# Substitutions in a nanobody designed against proteasome assembly chaperone 3

The target is proteasome assembly chaperone 3 from Coccomyxa.

Target sequence: MVQSFPVRTQQWEADVGGTRTDFLSTLYTDRLMVVATQLGALGTIQSAKAEAVLEGQHTFAVDTLLGRRDDSALTVCARHMAEKLLDAGCTRPLLLSVGLRDHSLEAMRSIIGEVLDHPLW

Starting nanobody, numbered sequentially rather than by an antibody scheme: QVQLVESGGGLVRTGGSLRLSCAASGSISGYKLFKWYRQAPGLQREWIATIIAGDVALYASSVEGRFTGSRENEETVYLYLNNLEPEDTAVYYCEVLIVGRGRTYWGQGTQVTVSS

Predicted complex (target, then binder):
């Protein structure tokens, strides 16, 4: 009999920009992993975490671990999601992969909203 | 239908190394998230690694720095076990979760035995 493991996982689907988007989140001891994909594959993989507080606000470091490093929309999405997660009480760093056909700002906002509506933290 | 086959286990001395592999076969669409677990006799199954893409992986603190995962393609991942200790003796299992389908699949495991 397979017992429940300490790693918690959630999957769901939602429309993002009129397109079915598959979501996966997994809570690890030291980070939260989020995948949002319309392609059946991963996109660029980014790490985002809060750094020191500067002038009363957290700054966030975003590193691209695999994939394109020149997509500013993905970097902004990762930073904003990490910020919203911290505001919602998730202190773990974020590991994010977004694989959409179109990286519009509206699509990124939808993805962030979906993740916040499915907390594991 | 998906079948998972772990391989690469065996008997090794303390300080030795092994490479485990997990191969998924069958026609399946969607991203496959591979995870490695292990189960020592009398203990609960323990998550040890999640292999995401290329060399991007997550590790449990108990194995970080000693174990390294990599992903060869959509169907195959490896786990390199280095500096093995007797406490690493366990059956090592691969789990695949397919995004968009909600199903998980497990292999039958591969035994790793570390002698002193």
């Amino acid at each position: 009999m397979v017992q429940s493991f300490p790693v918690r996982t959630q999957q769901w689907e939602a429309d993002v920009g009129g397109t079915r988007t598959d979501f996966l989140s997994t809570l690890y001891t030291d980070r939260l992993m989020v995948v949002a994909t319309q392609l059946g594959a991963l996109g660029t993989i980014q790490s985002a975490k809060a750094e020191a507080v500067l002038e009363g606000q957290h700054t966030f470091a975003v590193d691209t671990l695999l994939g394109r490093r020149d997509d500013s929309a993905l970097t902004v999405c990762a930073r904003h999601m990490a910020e919203k997660l911290l505001d919602a009480g998730c202190t773990r760093p974020l590991l994010l992969s977004v694989g959409l056909r179109d990286h519009s700002l509206e699509a990124m906002r939808s993805i962030i909203g979906e993740v916040l509506d499915h907390p594991l933290w | 239908q998906v079948q998972l086959v772990e391989s690469g286990g065996g008997l090794v001395r303390t300080g030795g190394s092994l490479r485990l592999s997990c191969a998924a076969s069958g026609s399946i669409s969607g991203y496959k998230l591979f995870k490695w677990y292990r189960q020592a006799p009398g203990l609960q199954r323990e998550w040890i690694a999640t292999i995401i893409a290329g060399d991007v992986a997550l590790y449990a603190s108990s194995v970080e720095g000693r174990f390294t995962g990599s992903r060869e393609n959509e169907e195959t991942v490896y786990l390199y076990l280095n500096n093995l200790e007797p406490e690493d003796t366990a059956v090592y299992y691969c789990e695949v979760l397919i995004v968009g389908r909600g199903r998980t699949y497990w292999g039958q495991g591969t035994q790793v035995t570390v002698s002193s």

Every structure and binding outcome here is predicted, and none is measured.

## Ala53Gly

Ala53Gly, in the binder's CDR2, ranks lower than the starting design, which remains the running best. Alanine only grazes target Leu42, Ile45 and Leu66, yet with glycine the complex cannot be modelled reliably. Removing the methyl group may loosen the loop or leave this hydrophobic patch less covered.

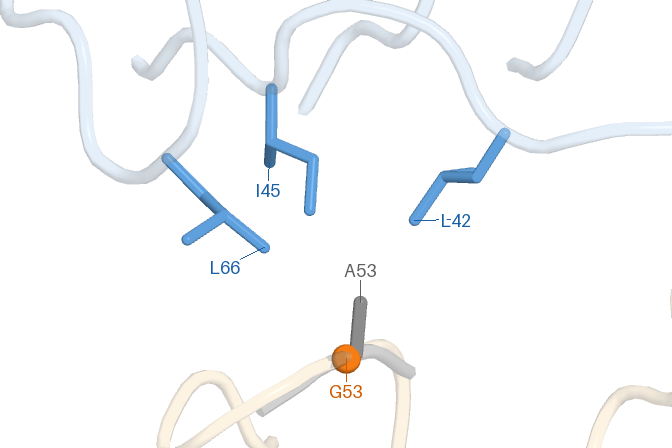
Ala53Gly, with the old side chain in gray, the new residue in orange, and target Leu42, Ile45 and Leu66 in blue. These views use one predicted model apiece and draw its polar contacts as dashes; the description keeps to bonds found in a majority of the models.

## Leu33Ile and Thr50Ile

Pairing Leu33Ile in CDR1 with Thr50Ile in CDR2 is predicted to be severely damaging. Binder Leu33 rests against target Met33, while Thr50 touches and hydrogen-bonds to target Tyr28. The variant has no dependable binding geometry. Isoleucine removes the hydroxyl at position 50 and brings branching closer to the backbone at 33, so either change could be responsible.

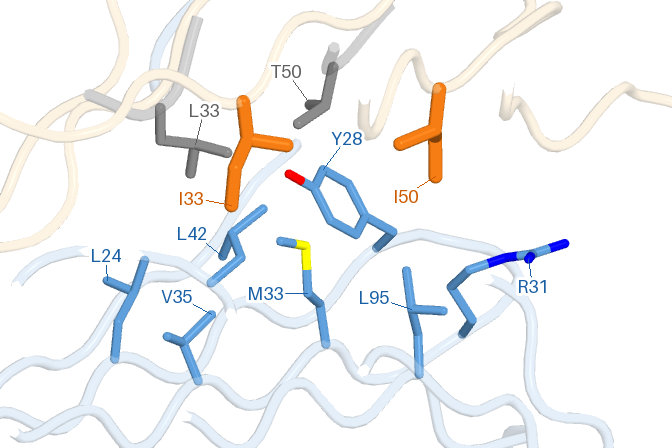
Leu33Ile and Thr50Ile, with target residues including Leu24, Tyr28 and Met33.

## Arg103Glu

With Arg103Glu in CDR3, the nanobody comes out far ahead in the prediction and becomes the running best. Neither arginine nor glutamate makes a lasting contact with the target, so the contacts do not explain the gain. The charge reversal might act indirectly, through loop conformation or overall electrostatics.

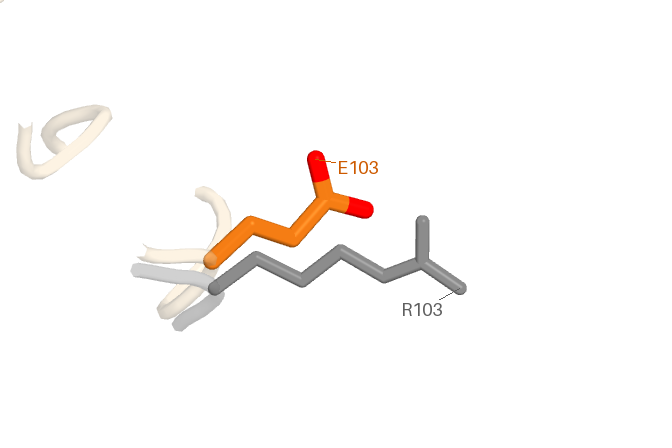
Arg103Glu, with no target residue near enough to be drawn.

## Tyr31Arg and Ile52Met

Adding Tyr31Arg in CDR1 and Ile52Met in CDR2 gives a variant that ranks far lower, and the pair is dropped. In the running best, binder Tyr31 lies against target Ala41 and Leu42, and Ile52 against target Met33. The variant's placement is uncertain. A charged arginine seems a poor match for those nonpolar partners, although this comparison alone cannot separate the substitutions.

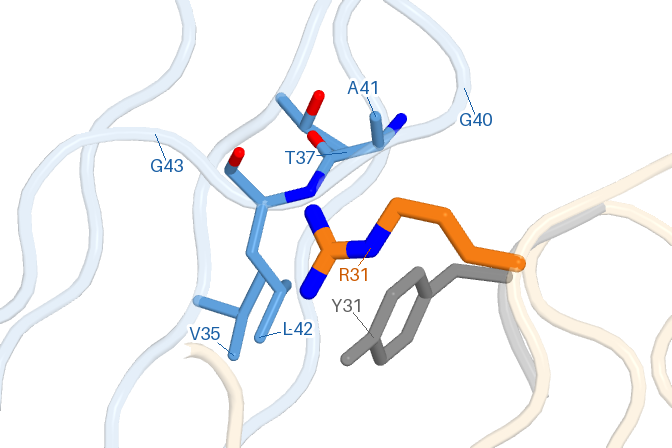
Tyr31Arg, laid onto the earlier design's pose, near target Gly40, Ala41 and Leu42.

## Leu58Ile and Gly100Ser

The variant carrying Leu58Ile in CDR2 and Gly100Ser in CDR3 is predicted to bind much worse. Ile58 keeps leucine's contacts with target Tyr28, Arg31 and Leu95 and adds Met33. Binder Leu33 also gains target Leu24, and binder Val56 gains target Ile45. Meanwhile, the backbone hydrogen bond at position 100 switches from target Gln11 to Arg20. That switch may reflect a displaced CDR3, but neither substitution is tested alone. Extra contacts evidently do not guarantee a better prediction.

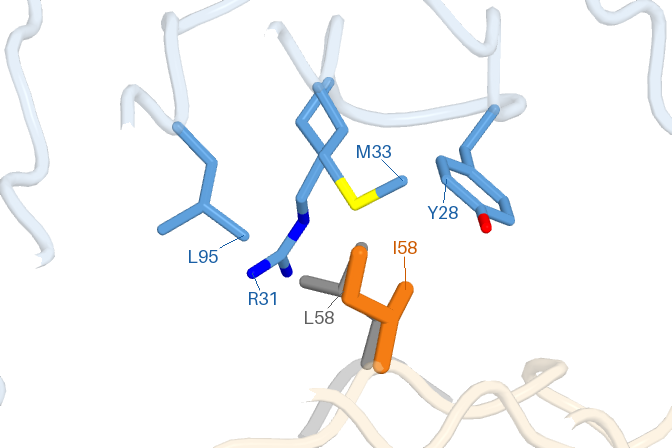
Leu58Ile among target Tyr28, Arg31, Met33 and Leu95.

## Ile52Asp

Ile52Asp puts the nanobody far behind in the prediction. Isoleucine gives CDR2 a hydrophobic contact with target Met33, whereas aspartate yields no convincing complex. The likely cost is stripping water from a carboxylate in nonpolar surroundings that offer it nothing in return.

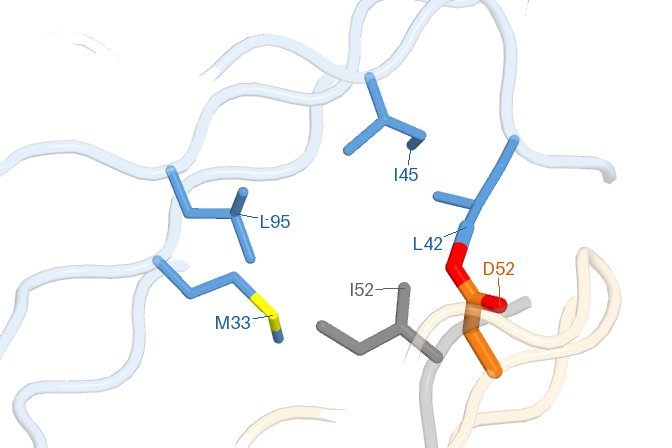
Ile52Asp beside target Met33, Leu42, Ile45 and Leu95.

## Leu58Glu

Leu58Glu, in CDR2, is predicted to be highly damaging. Leucine sits against target Tyr28, Arg31 and Leu95, and with glutamate the binding arrangement is unresolved. Target Arg31 might look like a salt-bridge partner, but arginine also has a hydrocarbon stem, and this site appears to favor nonpolar packing.

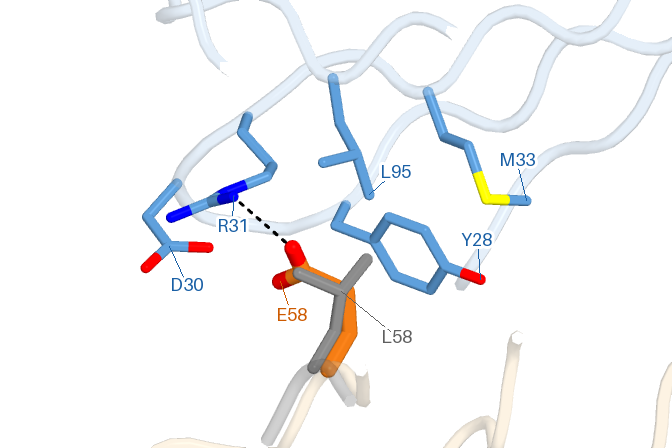
Leu58Glu with target Tyr28, Asp30, Arg31, Met33 and Leu95.

## Ala53Pro

The Ala53Pro variant ranks far below the running best. Alanine lightly brushes target Ile45 and Leu66, and the proline variant cannot be placed with confidence. Proline restricts backbone rotation and lacks an amide hydrogen, either of which could distort CDR2.

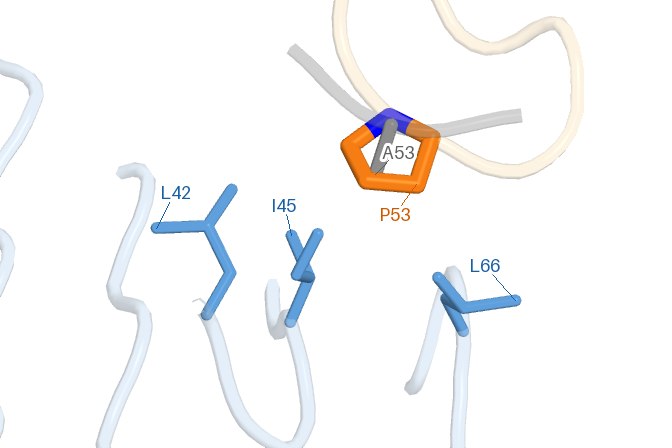
Ala53Pro next to target Leu42, Ile45 and Leu66.

## Tyr31Phe and Ile52Met

Together, Tyr31Phe and Ile52Met are predicted to be advantageous, and both join Glu103 in the running best. Phe31 retains tyrosine's contacts with target Ala41 and Leu42. Met52 keeps target Met33 and extends to Leu42, Ile45 and Leu95, while binder Val56 picks up target Ile45.

The long, flexible methionine plausibly fills this hydrophobic patch better, although the gain belongs to the pair. This variant differs from the earlier Tyr31Arg and Ile52Met combination only at position 31, which points to arginine as the liability there.

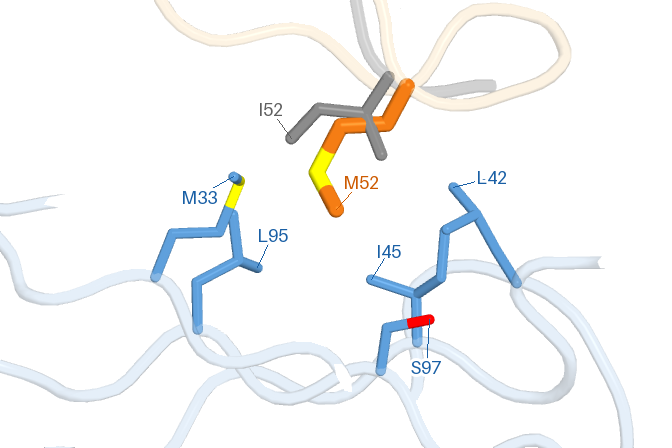
Ile52Met with target Met33, Leu42, Ile45, Leu95 and Ser97.

## Phe31Trp

With Phe31Trp in CDR1, predicted binding is much worse than for the new running best. Tryptophan preserves the contacts with target Ala41 and Leu42 and adds a hydrogen bond between its backbone and that of target Gly40. Binder Thr50 also gains packing against target Tyr28. These contacts do not account for the loss, though the larger ring may be hard to accommodate.

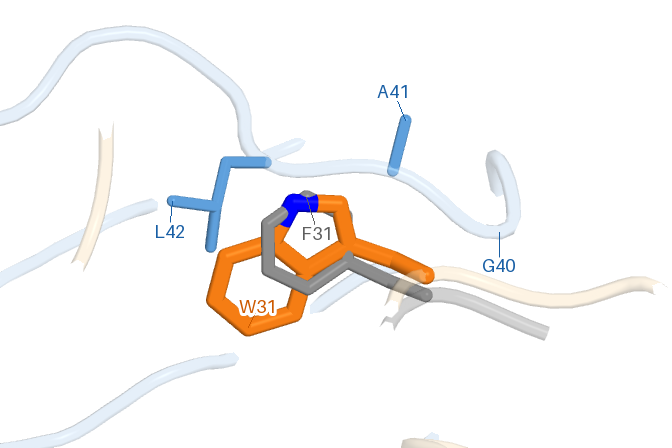
Phe31Trp alongside target Gly40, Ala41 and Leu42.

## Gly100Phe

Gly100Phe, in CDR3, comes out far behind in the prediction. The ring reaches target Asp22, Thr37 and Gly40, but the backbone hydrogen bond to target Gln11 disappears. Elsewhere, binder Thr50 and Val99 gain packing with target Tyr28 and Leu24 respectively, and binder Trp47 loses target Gln3. The Ser100 variant also lacks the Gln11 bond, suggesting that glycine permits a backbone shape that larger residues disfavor.

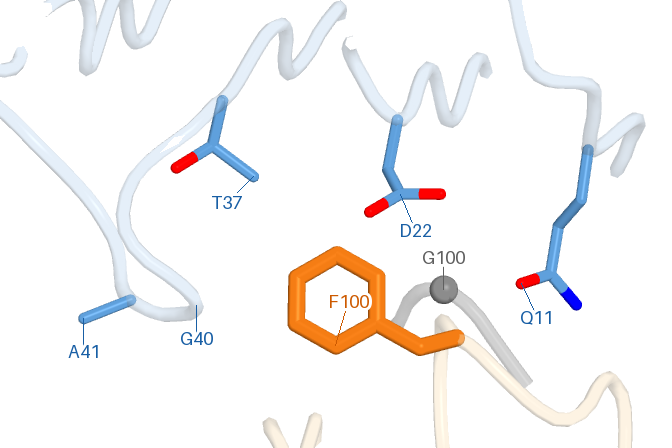
Gly100Phe with target Gln11, Asp22, Thr37, Gly40 and Ala41.

## Leu97His

A large penalty is predicted for Leu97His in CDR3. Leucine contacts target Gln11 and Leu24, whereas histidine retains only Leu24. The flat, more polar imidazole probably fits this strand surface less well than a branched aliphatic side chain.

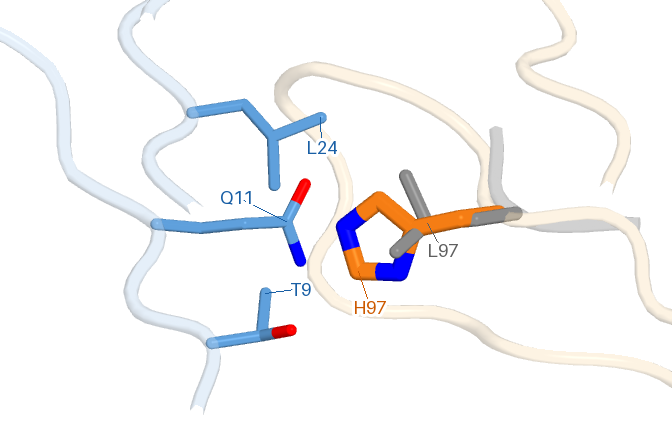
Leu97His near target Thr9, Gln11 and Leu24.

## Val99Pro

Val99Pro ranks much lower than the running best. Valine makes only glancing contact with target Gln11, Leu24 and Thr37, yet proline leaves the complex poorly defined. Its ring may bend CDR3 and disturb the neighboring Gly100, so the cost is more plausibly one of loop shape than of lost packing.

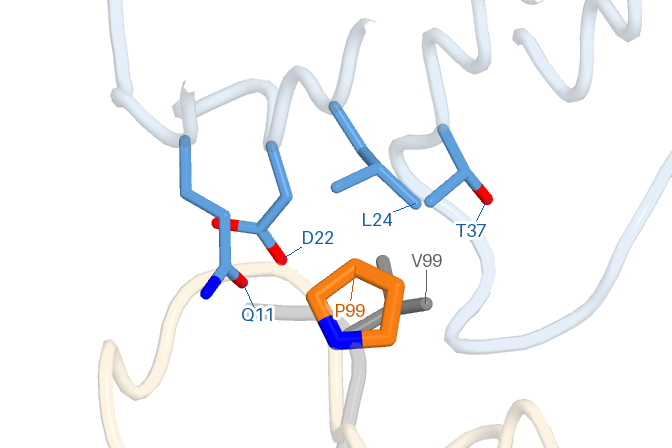
Val99Pro with target Gln11, Asp22, Leu24 and Thr37.

## Gly30Lys

The nanobody is predicted to bind worse with Gly30Lys in CDR1. Glycine just skims target Gly40, while lysine forms a salt bridge with target Asp22. Salt bridges exposed to water often contribute little, and this one may not repay the loss of glycine's backbone freedom.

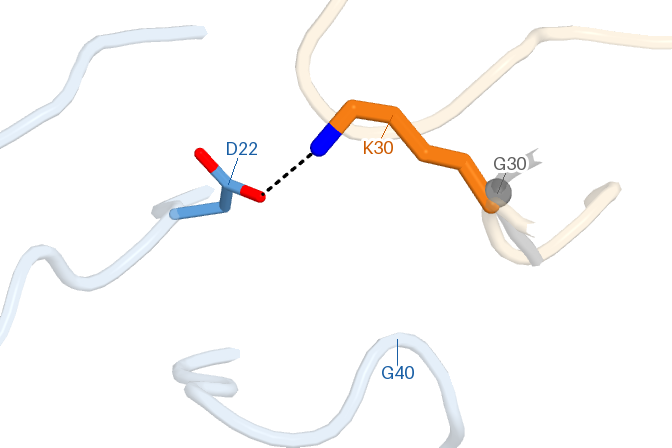
Gly30Lys beside target Asp22 and Gly40.

## Phe31Leu

Phe31Leu is predicted to be tolerated, ranking about level with the running best, which keeps Phe31. Leucine holds the contacts with target Ala41 and Leu42 and adds Gly40, and binder Leu33 now meets target Leu42. Position 31 therefore seems to need a hydrophobic group of moderate size, not necessarily an aromatic one.

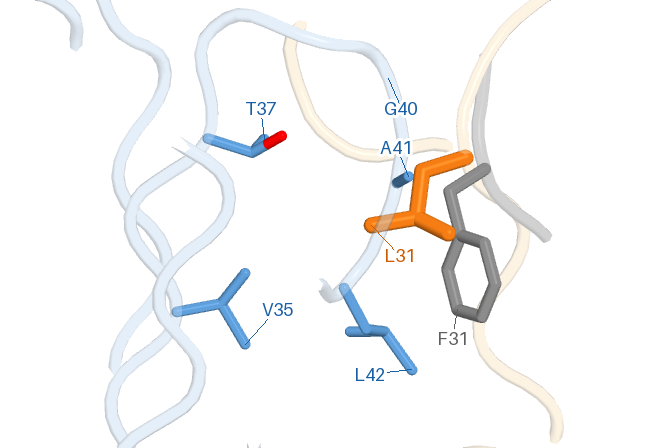
Phe31Leu with target Val35, Thr37, Gly40, Ala41 and Leu42.

## Leu97Arg

Leu97Arg falls far behind in the prediction. Where leucine lies against target Gln11 and Leu24, arginine gives no trustworthy model of the complex. As with histidine, a larger and more polar side chain appears ill suited to this part of CDR3.

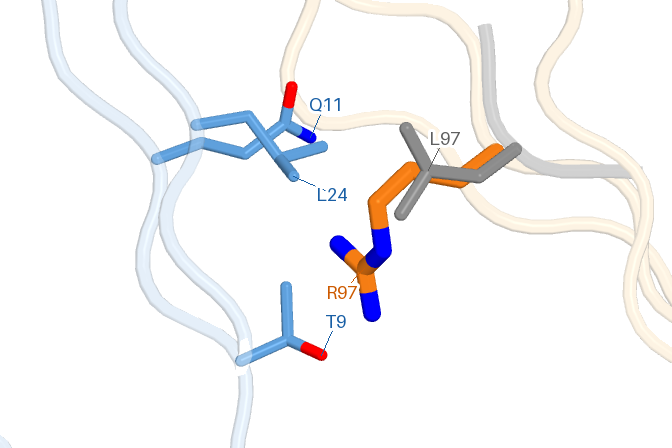
Leu97Arg next to target Thr9, Gln11 and Leu24.

## Ala53Phe

Much worse binding is predicted for Ala53Phe in CDR2. Alanine sits at the fringe of target Leu42, Ile45 and Leu66, and phenylalanine leaves the nanobody's position in doubt despite those hydrophobic neighbors. With glycine and proline also ranking lower, the site seems to suit a small residue that neither loosens nor kinks the backbone.

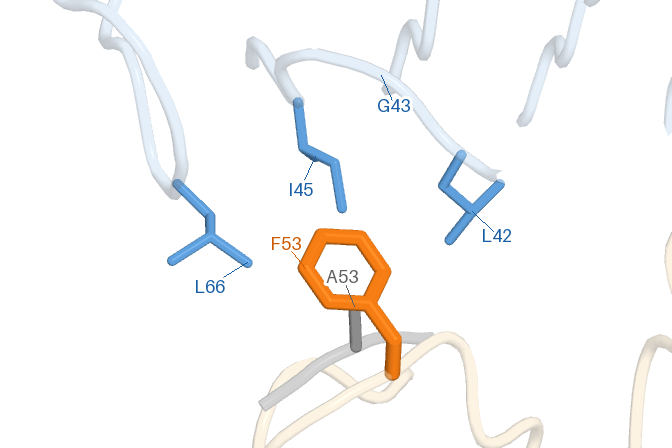
Ala53Phe with target Leu42, Gly43, Ile45 and Leu66.

## The design with Tyr31Phe, Ile52Met and Arg103Glu

The best design overall carries Tyr31Phe, Ile52Met and Arg103Glu. It ranks far higher than the starting nanobody, and its interface is predicted with confidence.

Final sequence: QVQLVESGGGLVRTGGSLRLSCAASGSISGFKLFKWYRQAPGLQREWIATIMAGDVALYASSVEGRFTGSRENEETVYLYLNNLEPEDTAVYYCEVLIVGRGETYWGQGTQVTVSS

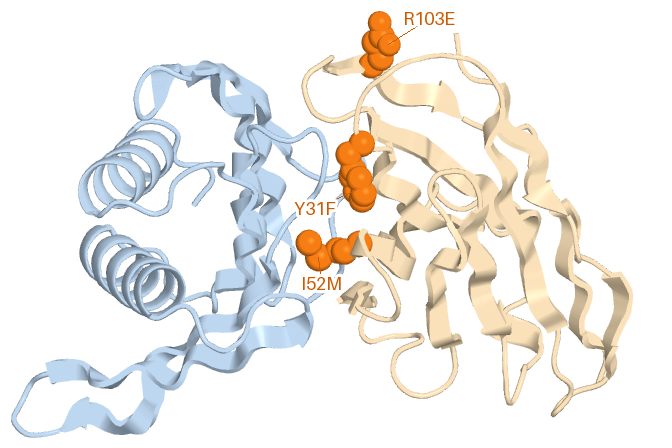
The final complex, with the target in pale blue, the binder in pale orange, and the side chains of binder Phe31, Met52 and Glu103 as orange spheres.

The predictions favor a largely hydrophobic binding surface with closely matched side-chain sizes. In CDR1, phenylalanine or leucine at position 31 covers target Ala41 and Leu42. In CDR2, Met52 spans target Met33, Leu42, Ile45 and Leu95, binder Val56 meets target Ile45 and Leu65, and binder Leu58 lies against target Tyr28, Arg31 and Leu95. In CDR3, Leu97 covers target Gln11 and Leu24. The framework also contributes, though these positions are not varied: binder Tyr37, Arg45 and Trp106 gather around target Phe5, and binder Trp47 contacts target Gln3, Val7 and Tyr28.

The favored designs also keep the hydrogen bonds from binder Thr50 to target Tyr28 and from the Gly100 backbone to target Gln11. They have small residues at binder positions 30 and 53, and glutamate is preferred to arginine at 103 despite making no steady contact. The predictions argue against charged or strongly polar side chains at binder positions 31, 52, 58 and 97, against proline at 53 and 99, and against extra bulk at 31, 53 and 100, even where it brings new contacts.